# Mutations in a minibinder against mitochondrial thioredoxin

The target was mitochondrial thioredoxin from Strongyloididae.

Target sequence: MNNLRRLFTLSSTLAKAYPINNIRNNNFKQIAACRYYSSEVIFTIESSEEFDEKVMNSPYPVLVDFYADWCSPCQQLGPRLEAKVSNLGGQVSLAKINVDEVGNLADEFEISAIPTILGMKNGEVISKFEGMVDDETLDRFIADIVEN

Starting binder sequence: DEFVERLKRKLYDMLDYIESLYEYVEREAKKKGKDIRKLEKKYKRLYRIVLRLYEQVPFAKTPEERDYAEVQEEYPFRMLLRLRRESIEYLRQ

The predicted pose of the binder on its target:
């Protein structure tokens, strides 16, 4: 329900719809990938407004990591997520949400345990897991979000 | 099993505290004619989280599962402290 309400507040003008014929398509793709790498791929969300701008309105898939500083499993999972996202060339972003700082977001997504990782695409939650997982499972989770 | 009994007791005490706190907040809000619907939703969500943990404790058998269970108790506890502060501040307005 909450995800659907956020979708209704998203502008339908998040336009990726028009075709962009590019003059040097071969080299442009590499240049665009480099500039995307210089953008913020891994970021910490400090407000609901920032979440809307960087996650709900994102043209790319976003992994959302709900964590806390006192949560030892969270501190083990976080660096693994950051490493995997960093190696994916900007195909997915990582948004980190400290539940002690932005508890309203955790409430909105009905987070029941930490760590909880959401896979989000086009402003919708498409997958979720709670707790620790091994690297193979984490790789599959990320691949599913990037490919679907 | 001493682990299970100890953790279930903490979670049961938390459930009882949540109920008592909500009854107090509801009563005071009614006296002041204040809308409590947003707070009620938060108390119900917190209660469900703690109840789920309470029900899951007996299934934590390995040391790793038990360590995880104890860490998960901290989350609703911090939610409770935040919700209590929010409730008191709302009642003062």
């Amino acid at each position: 329900m909450n995800n659907l309400r956020r979708l209704f507040t998203l502008s339908s003008t998040l336009a990726k719809a028009y075709p962009i014929n590019n003059i040097r398509n071969n080299n442009f793709k590499q240049i665009a990938a480099c500039r995307y790498y210089s953008s913020e791929v891994i970021f910490t969300i400090e407000s609901s407004e920032e979440f809307d701008e960087k996650v709900m309105n994102s043209p790319y898939p976003v992994l959302v990591d709900f964590y806390a500083d006192w949560c030892s499993p969270c501190q083990q999972l976080g660096p693994r997520l950051e490493a995997k996202v960093s190696n994916l060339g900007g195909q997915v972003s990582l948004a980190k949400i400290n539940v002690d700082e932005v508890g309203n977001l955790a409430d909105e997504f009905e987070i029941s345990a930490i760590p909880t990782i959401l896979g989000m695409k086009n402003g919708e939650v498409i997958s979720k897991f709670e707790g620790m997982v091994d690297d193979e499972t984490l790789d599959r989770f990320i691949a599913d979000i990037v490919e679907n | 099993d001493e682990f299970v009994e100890r953790l279930k007791r903490k979670l049961y005490d938390m459930l009882d505290y949540i109920e008592s706190l909500y009854e107090y907040v509801e009563r005071e809000a009614k006296k002041k004619g204040k809308d409590i619907r947003k707070l009620e939703k938060k108390y119900k969500r917190l209660y469900r989280i703690v109840l789920r943990l309470y029900e899951q404790v007996p299934f934590a058998k390995t040391p790793e599962e038990r360590d995880y269970a104890e860490v998960q108790e901290e989350y609703p506890f911090r939610m409770l402290l935040r919700l209590r502060r929010e409730s008191i501040e709302y009642l003062r307005q």

All structures and binding effects were predicted by computation, not measured.

## Q72F

Gln72, on the binder's third helix, hydrogen-bonded to the backbone of target Ile114. Predicted affinity fell when it became phenylalanine, and the mutation was dropped. The mutant could not be placed reliably on the target, perhaps because a phenyl ring cannot replace the amide's hydrogen bond.

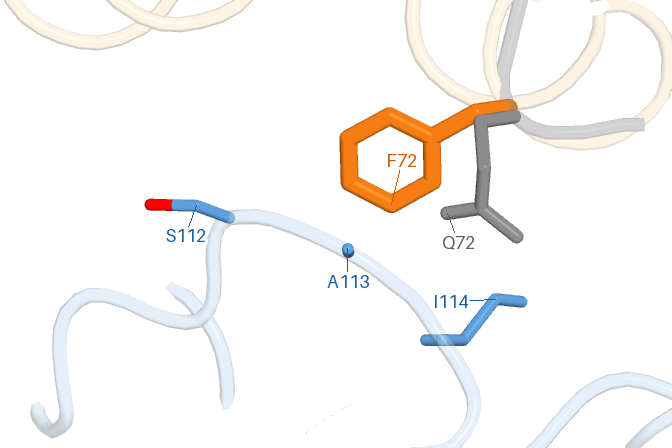
Q72F overlaid on the parent pose near target Ser112, Ala113 and Ile114, with the old side chain gray, the new one orange and target residues blue. These views use one predicted model apiece and draw its polar contacts as dashes; the text counts only contacts that most of the models share.

## K42L

Lys42, on the binder's second helix, only grazed target Asp107. The leucine mutant scored above the parent sequence and replaced it. Leu42 packed against Asp107, suggesting that steady contact was worth more here than a loosely placed positive charge.

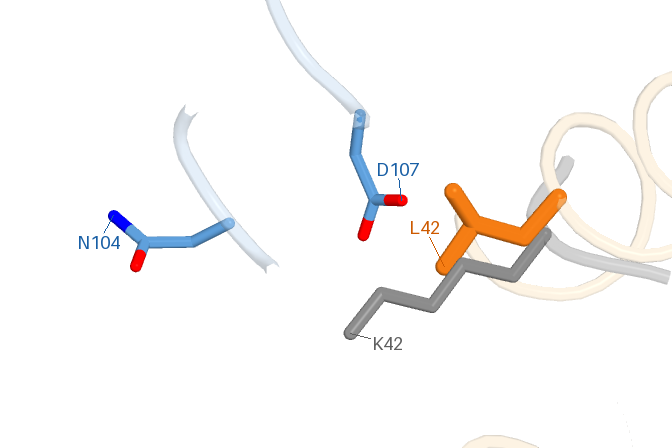
K42L beside target Asn104 and Asp107.

## R45F

Binder Arg45, also on helix 2, formed a salt bridge with target Asp107, lay against Glu110 and hydrogen-bonded to the Ile111 backbone. Phenylalanine was predicted to be helpful and was carried forward. Its ring covered target Glu110, Ile111 and Ser112, while binder Arg52 gained a hydrogen bond to Ser112. These gains apparently outweighed the lost polar contacts.

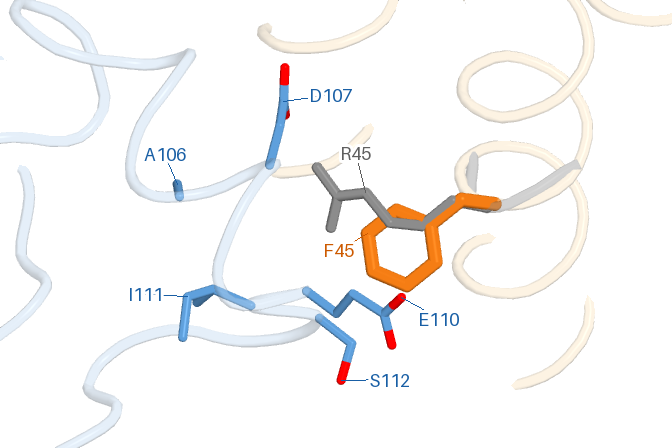
R45F with target Asp107, Glu110, Ile111 and Ser112.

## R78M, R82K and E86Q

On binder helix 3, Arg78 rested on target Trp70 and paired with Asp100, while Arg82 touched target Gly103 and paired with Asp107. Binder Glu86 had no consistent partner. The triple mutant scored far below the parent sequence and was discarded. No dependable pose emerged. Disrupted salt bridges were a plausible cause, since methionine is uncharged and lysine has less reach than arginine, but no single mutation could be blamed.

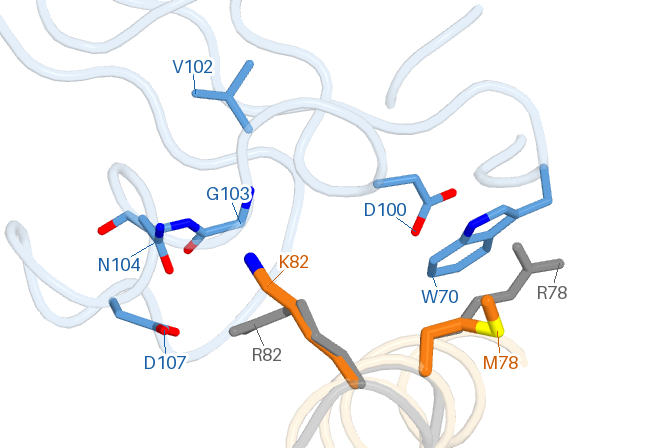
R78M and R82K overlaid on the parent pose near target Trp70, Asp100, Gly103 and Asp107.

## M79R

Met79, on binder helix 3, made only glancing contact with target Asp107. Arginine left predicted affinity essentially unchanged, so methionine stayed. Arg79 did form a salt bridge with Asp107 and a hydrogen bond to the target's Ile111 backbone, but the cost of stripping water from its charge may have cancelled the benefit.

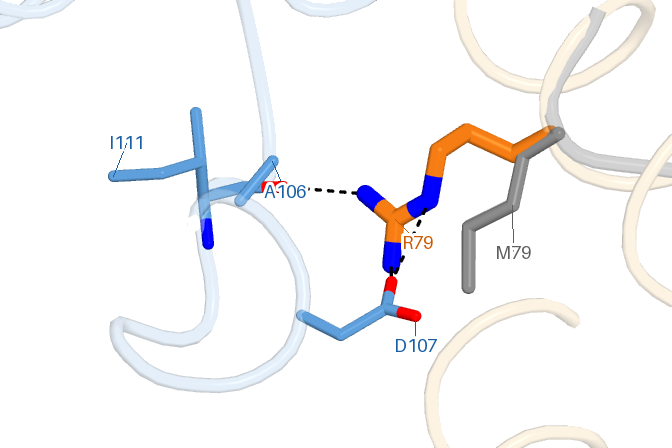
M79R beside target Ala106, Asp107 and Ile111.

## I49S

Binder Ile49, on helix 2, sat against target Ser112. With serine in its place, predicted affinity fell sharply, and the parent sequence was retained. Ser49 scarcely reached Ser112, suggesting that the position needed more nonpolar bulk.

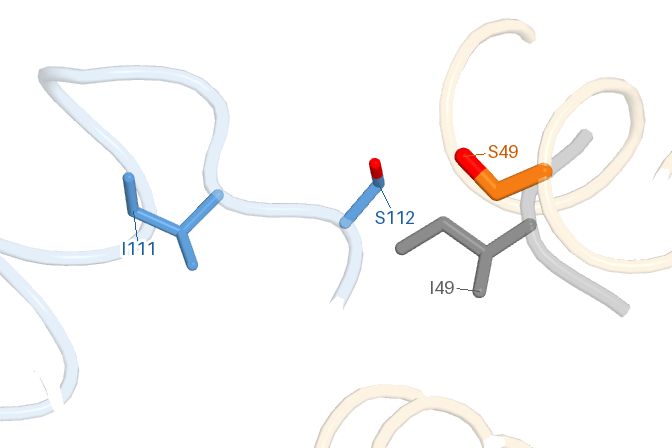
I49S beside target Ile111 and Ser112.

## Y68A, E74W and Y75F

Along binder helix 3, Tyr68 contacted target Pro73 and Gly131, and Glu74 contacted target Trp70. Binder Tyr75 nestled against target Val99 and the stretch from Ile111 to Ile114, hydrogen-bonding to the Ile111 backbone. Together the mutations were predicted to be very harmful, and the mutant was rejected. Its placement was uncertain. Lost packing at position 68, crowding at 74 or the missing hydroxyl at 75 could each have contributed.

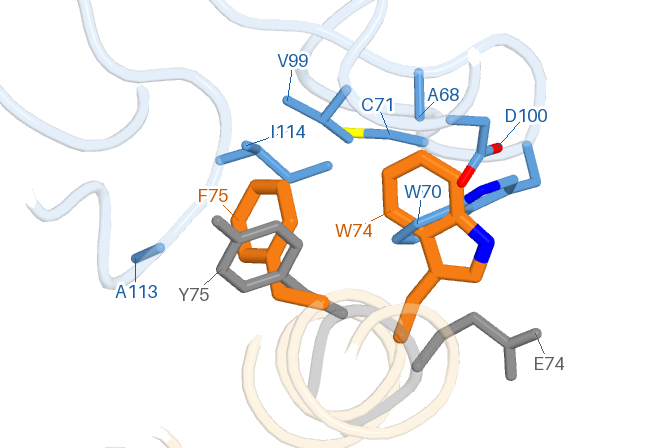
E74W and Y75F overlaid on the parent pose near target Trp70, Val99, Ala113 and Ile114.

## M79H

Binder Met79, still just brushing target Asp107, was changed to histidine. This mutant scored below the parent sequence and was set aside. His79 hydrogen-bonded to Asp107, the binder shifted, and its Gln72 gained contact with target Ala113. These added contacts did not explain the decline.

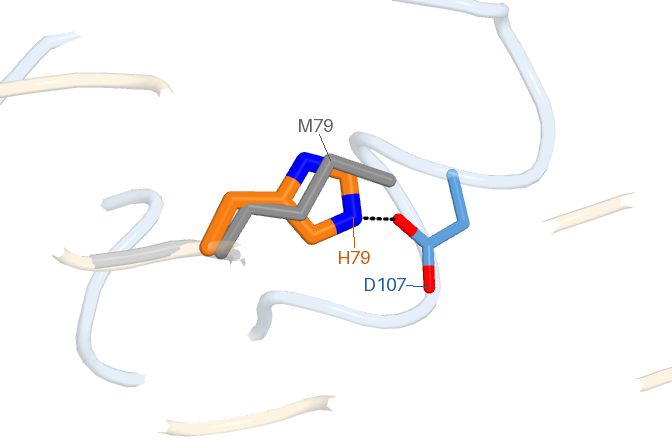
M79H near target Asp107, with the parent binder overlaid on the new pose.

## I49V

Valine trimmed one carbon from binder Ile49, which touched target Ser112. The mutation was predicted to be harmless but offered no gain, and the parent sequence stood. Val49 still packed against Ser112, so a smaller branched, nonpolar side chain seemed sufficient.

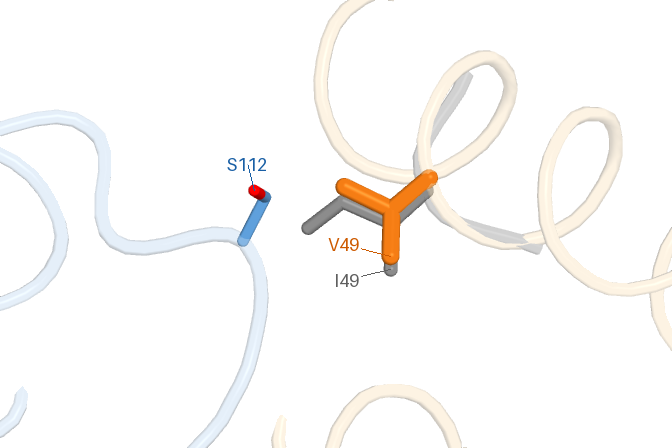
I49V near target Ser112, with the parent binder overlaid on the new pose.

## F45I, Y75I and R78K

Binder Phe45 covered target Glu110 through Ser112, and binder Tyr75 met target Val99 and Ile111 through Ile114. Binder Arg78 engaged target Trp70 and Asp100. Predicted affinity fell steeply when all three were replaced, and none of the mutations was kept. The complex could not be modelled with confidence. Isoleucine lacks a ring's broad face and lysine lacks arginine's flat guanidinium group, so packing may have suffered at any of these sites.

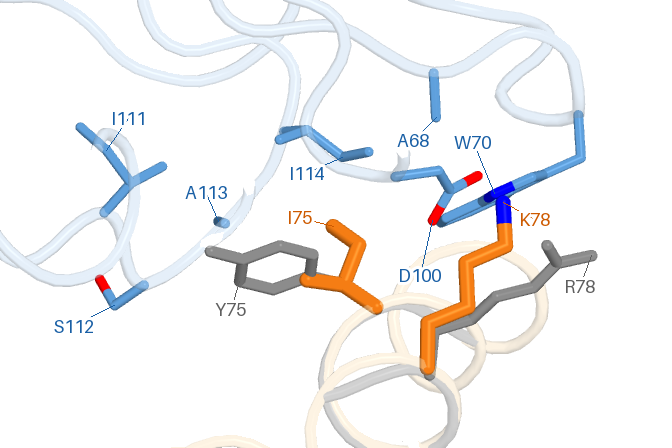
Y75I and R78K overlaid on the parent pose near target Trp70, Asp100 and Ile111 through Ile114.

## Y75R

Arginine replaced binder Tyr75, whose ring lay against target Val99 and Ile111 through Ile114. The mutant scored far below the parent sequence and went no further. It had no well-defined pose, probably because this largely nonpolar patch accommodated a charge poorly.

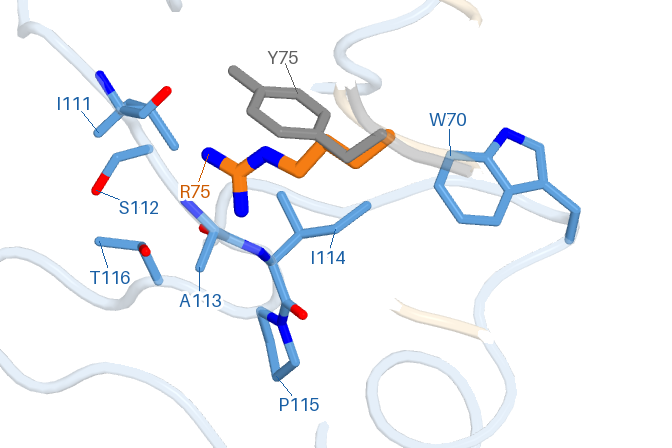
Y75R overlaid on the parent pose near target Trp70 and Ile111 through Thr116.

## I49V, Y75F and P76H

Binder Ile49 touched target Ser112, and binder Tyr75 occupied the patch around target Val99 while bonding to the Ile111 backbone. Its helix 3 neighbour Pro76 made no lasting target contact. Predicted affinity rose greatly, and the triple mutant became the parent sequence.

Val49 and Phe75 preserved their predecessors' packing, although the tyrosine's hydrogen bond was lost, and His76 bonded to the backbone of target Ser112. The pose shifted, bringing binder Val71 against target Ile114 and binder Gln72 against target Ala113. Removing a proline may also have steadied the helix. Because I49V alone had been neutral, the gain probably involved Y75F, P76H or both, but their effects were not separated.

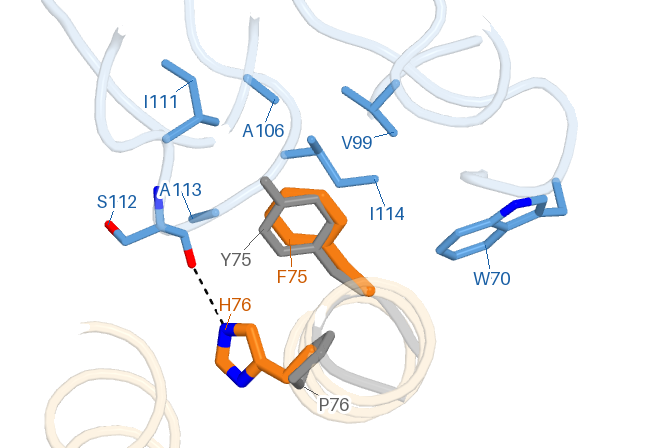
Y75F and P76H with target Trp70, Val99 and Ile111 through Ile114.

## M79W

In the new parent sequence, binder Met79 lightly touched target Ile111. Tryptophan scored about level with it and was not adopted. Trp79 hydrogen-bonded to target Asp107 and pressed against Ser112, but the binder moved and its Phe45 lost contact with target Ile111 and Ser112. The gains and losses appeared to balance.

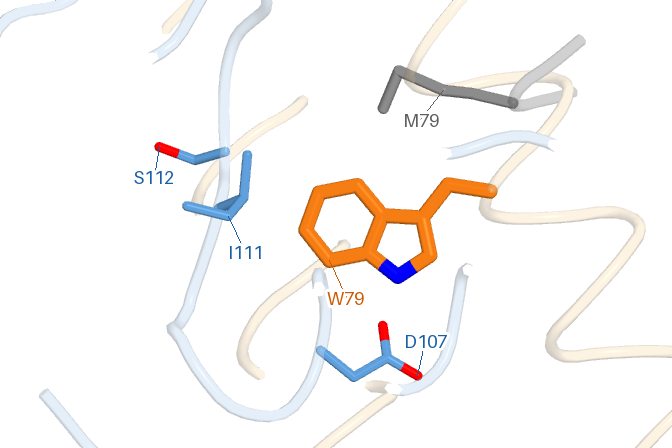
M79W beside target Asp107, Ile111 and Ser112.

## Q72F in the updated parent sequence

Binder Gln72 now rested against target Ala113 as well as bonding to the Ile114 backbone. Phenylalanine was predicted to be very harmful here, so glutamine remained. Again no reliable pose was found, consistent with a need for a slim hydrogen-bonding side chain beside the target backbone.

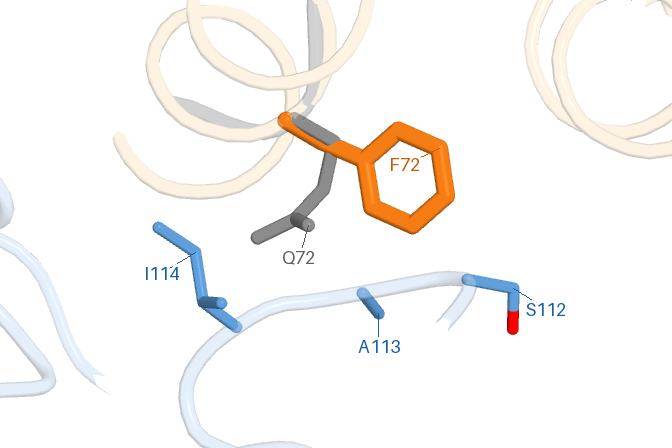
Q72F overlaid on the parent pose near target Ser112, Ala113 and Ile114.

## V49L, D67Y and E86G

Binder Val49 contacted target Ser112. On binder helix 3, Asp67 skimmed target Ser72 and Pro73, and Glu86 lay near the like-charged target Asp107. Predicted affinity fell with the three mutations, and they were dropped. Leu49 still met Ser112, Tyr67 packed against Ser72 and Pro73, and Gly86 had no stable contact. The pose changed, however, and binder Phe45 lost touch with target Ser112. That loss, or glycine's tendency to loosen helices, may have outweighed the added packing and the relief of charge repulsion.

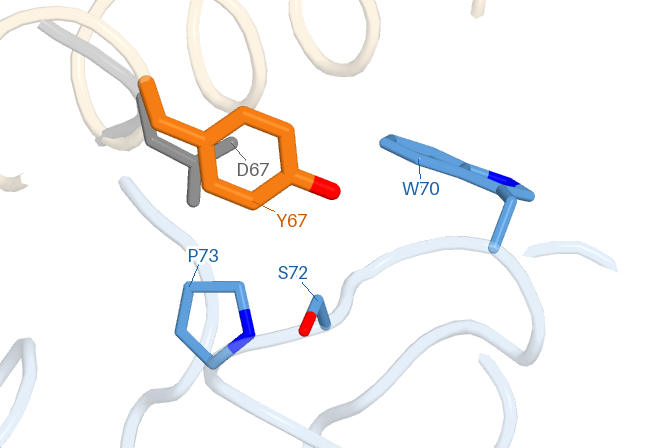
D67Y near target Trp70, Ser72 and Pro73, with the parent binder overlaid on the new pose.

## The design with K42L, R45F, I49V, Y75F and P76H

The best design carried these five mutations. It scored far above the starting binder, and its interface was modelled with confidence.

Final sequence: DEFVERLKRKLYDMLDYIESLYEYVEREAKKKGKDIRKLEKLYKFLYRVVLRLYEQVPFAKTPEERDYAEVQEEFHFRMLLRLRRESIEYLRQ

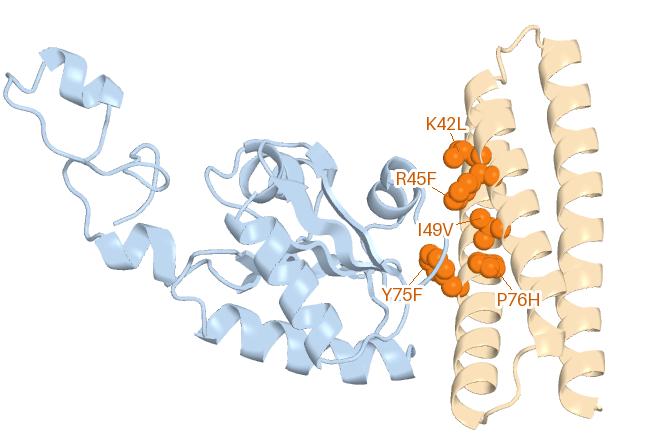
The final complex, with the target pale blue, the binder pale orange and side chains that differ from the start as orange spheres.

## What the predictions favored

The predictions favored a binder that covered the target's Glu110 to Ile114 segment with nonpolar side chains while hydrogen-bonding to its backbone. In the binder, that meant aromatic rings at 45 and 75, valine or isoleucine at 49, and glutamine at 72. Histidine at 76, tested only in combination, added a backbone bond, and Arg52 bonded to target Ser112. Leucine was preferred to lysine at binder position 42, although it was not among the final contacts.

Around this core, binder Arg78 and Arg82 paired with target Asp100 and Asp107, and binder Tyr68, Val71 and Glu74 supplied further packing, though none of these was tested alone. The predictions argued against phenylalanine at 72, serine at 49, arginine at 75, histidine at 79, and the combinations that removed the salt-bridging arginines. Extra contacts were not enough in themselves: every replacement at binder position 79 formed a polar bond to target Asp107, yet none raised predicted affinity.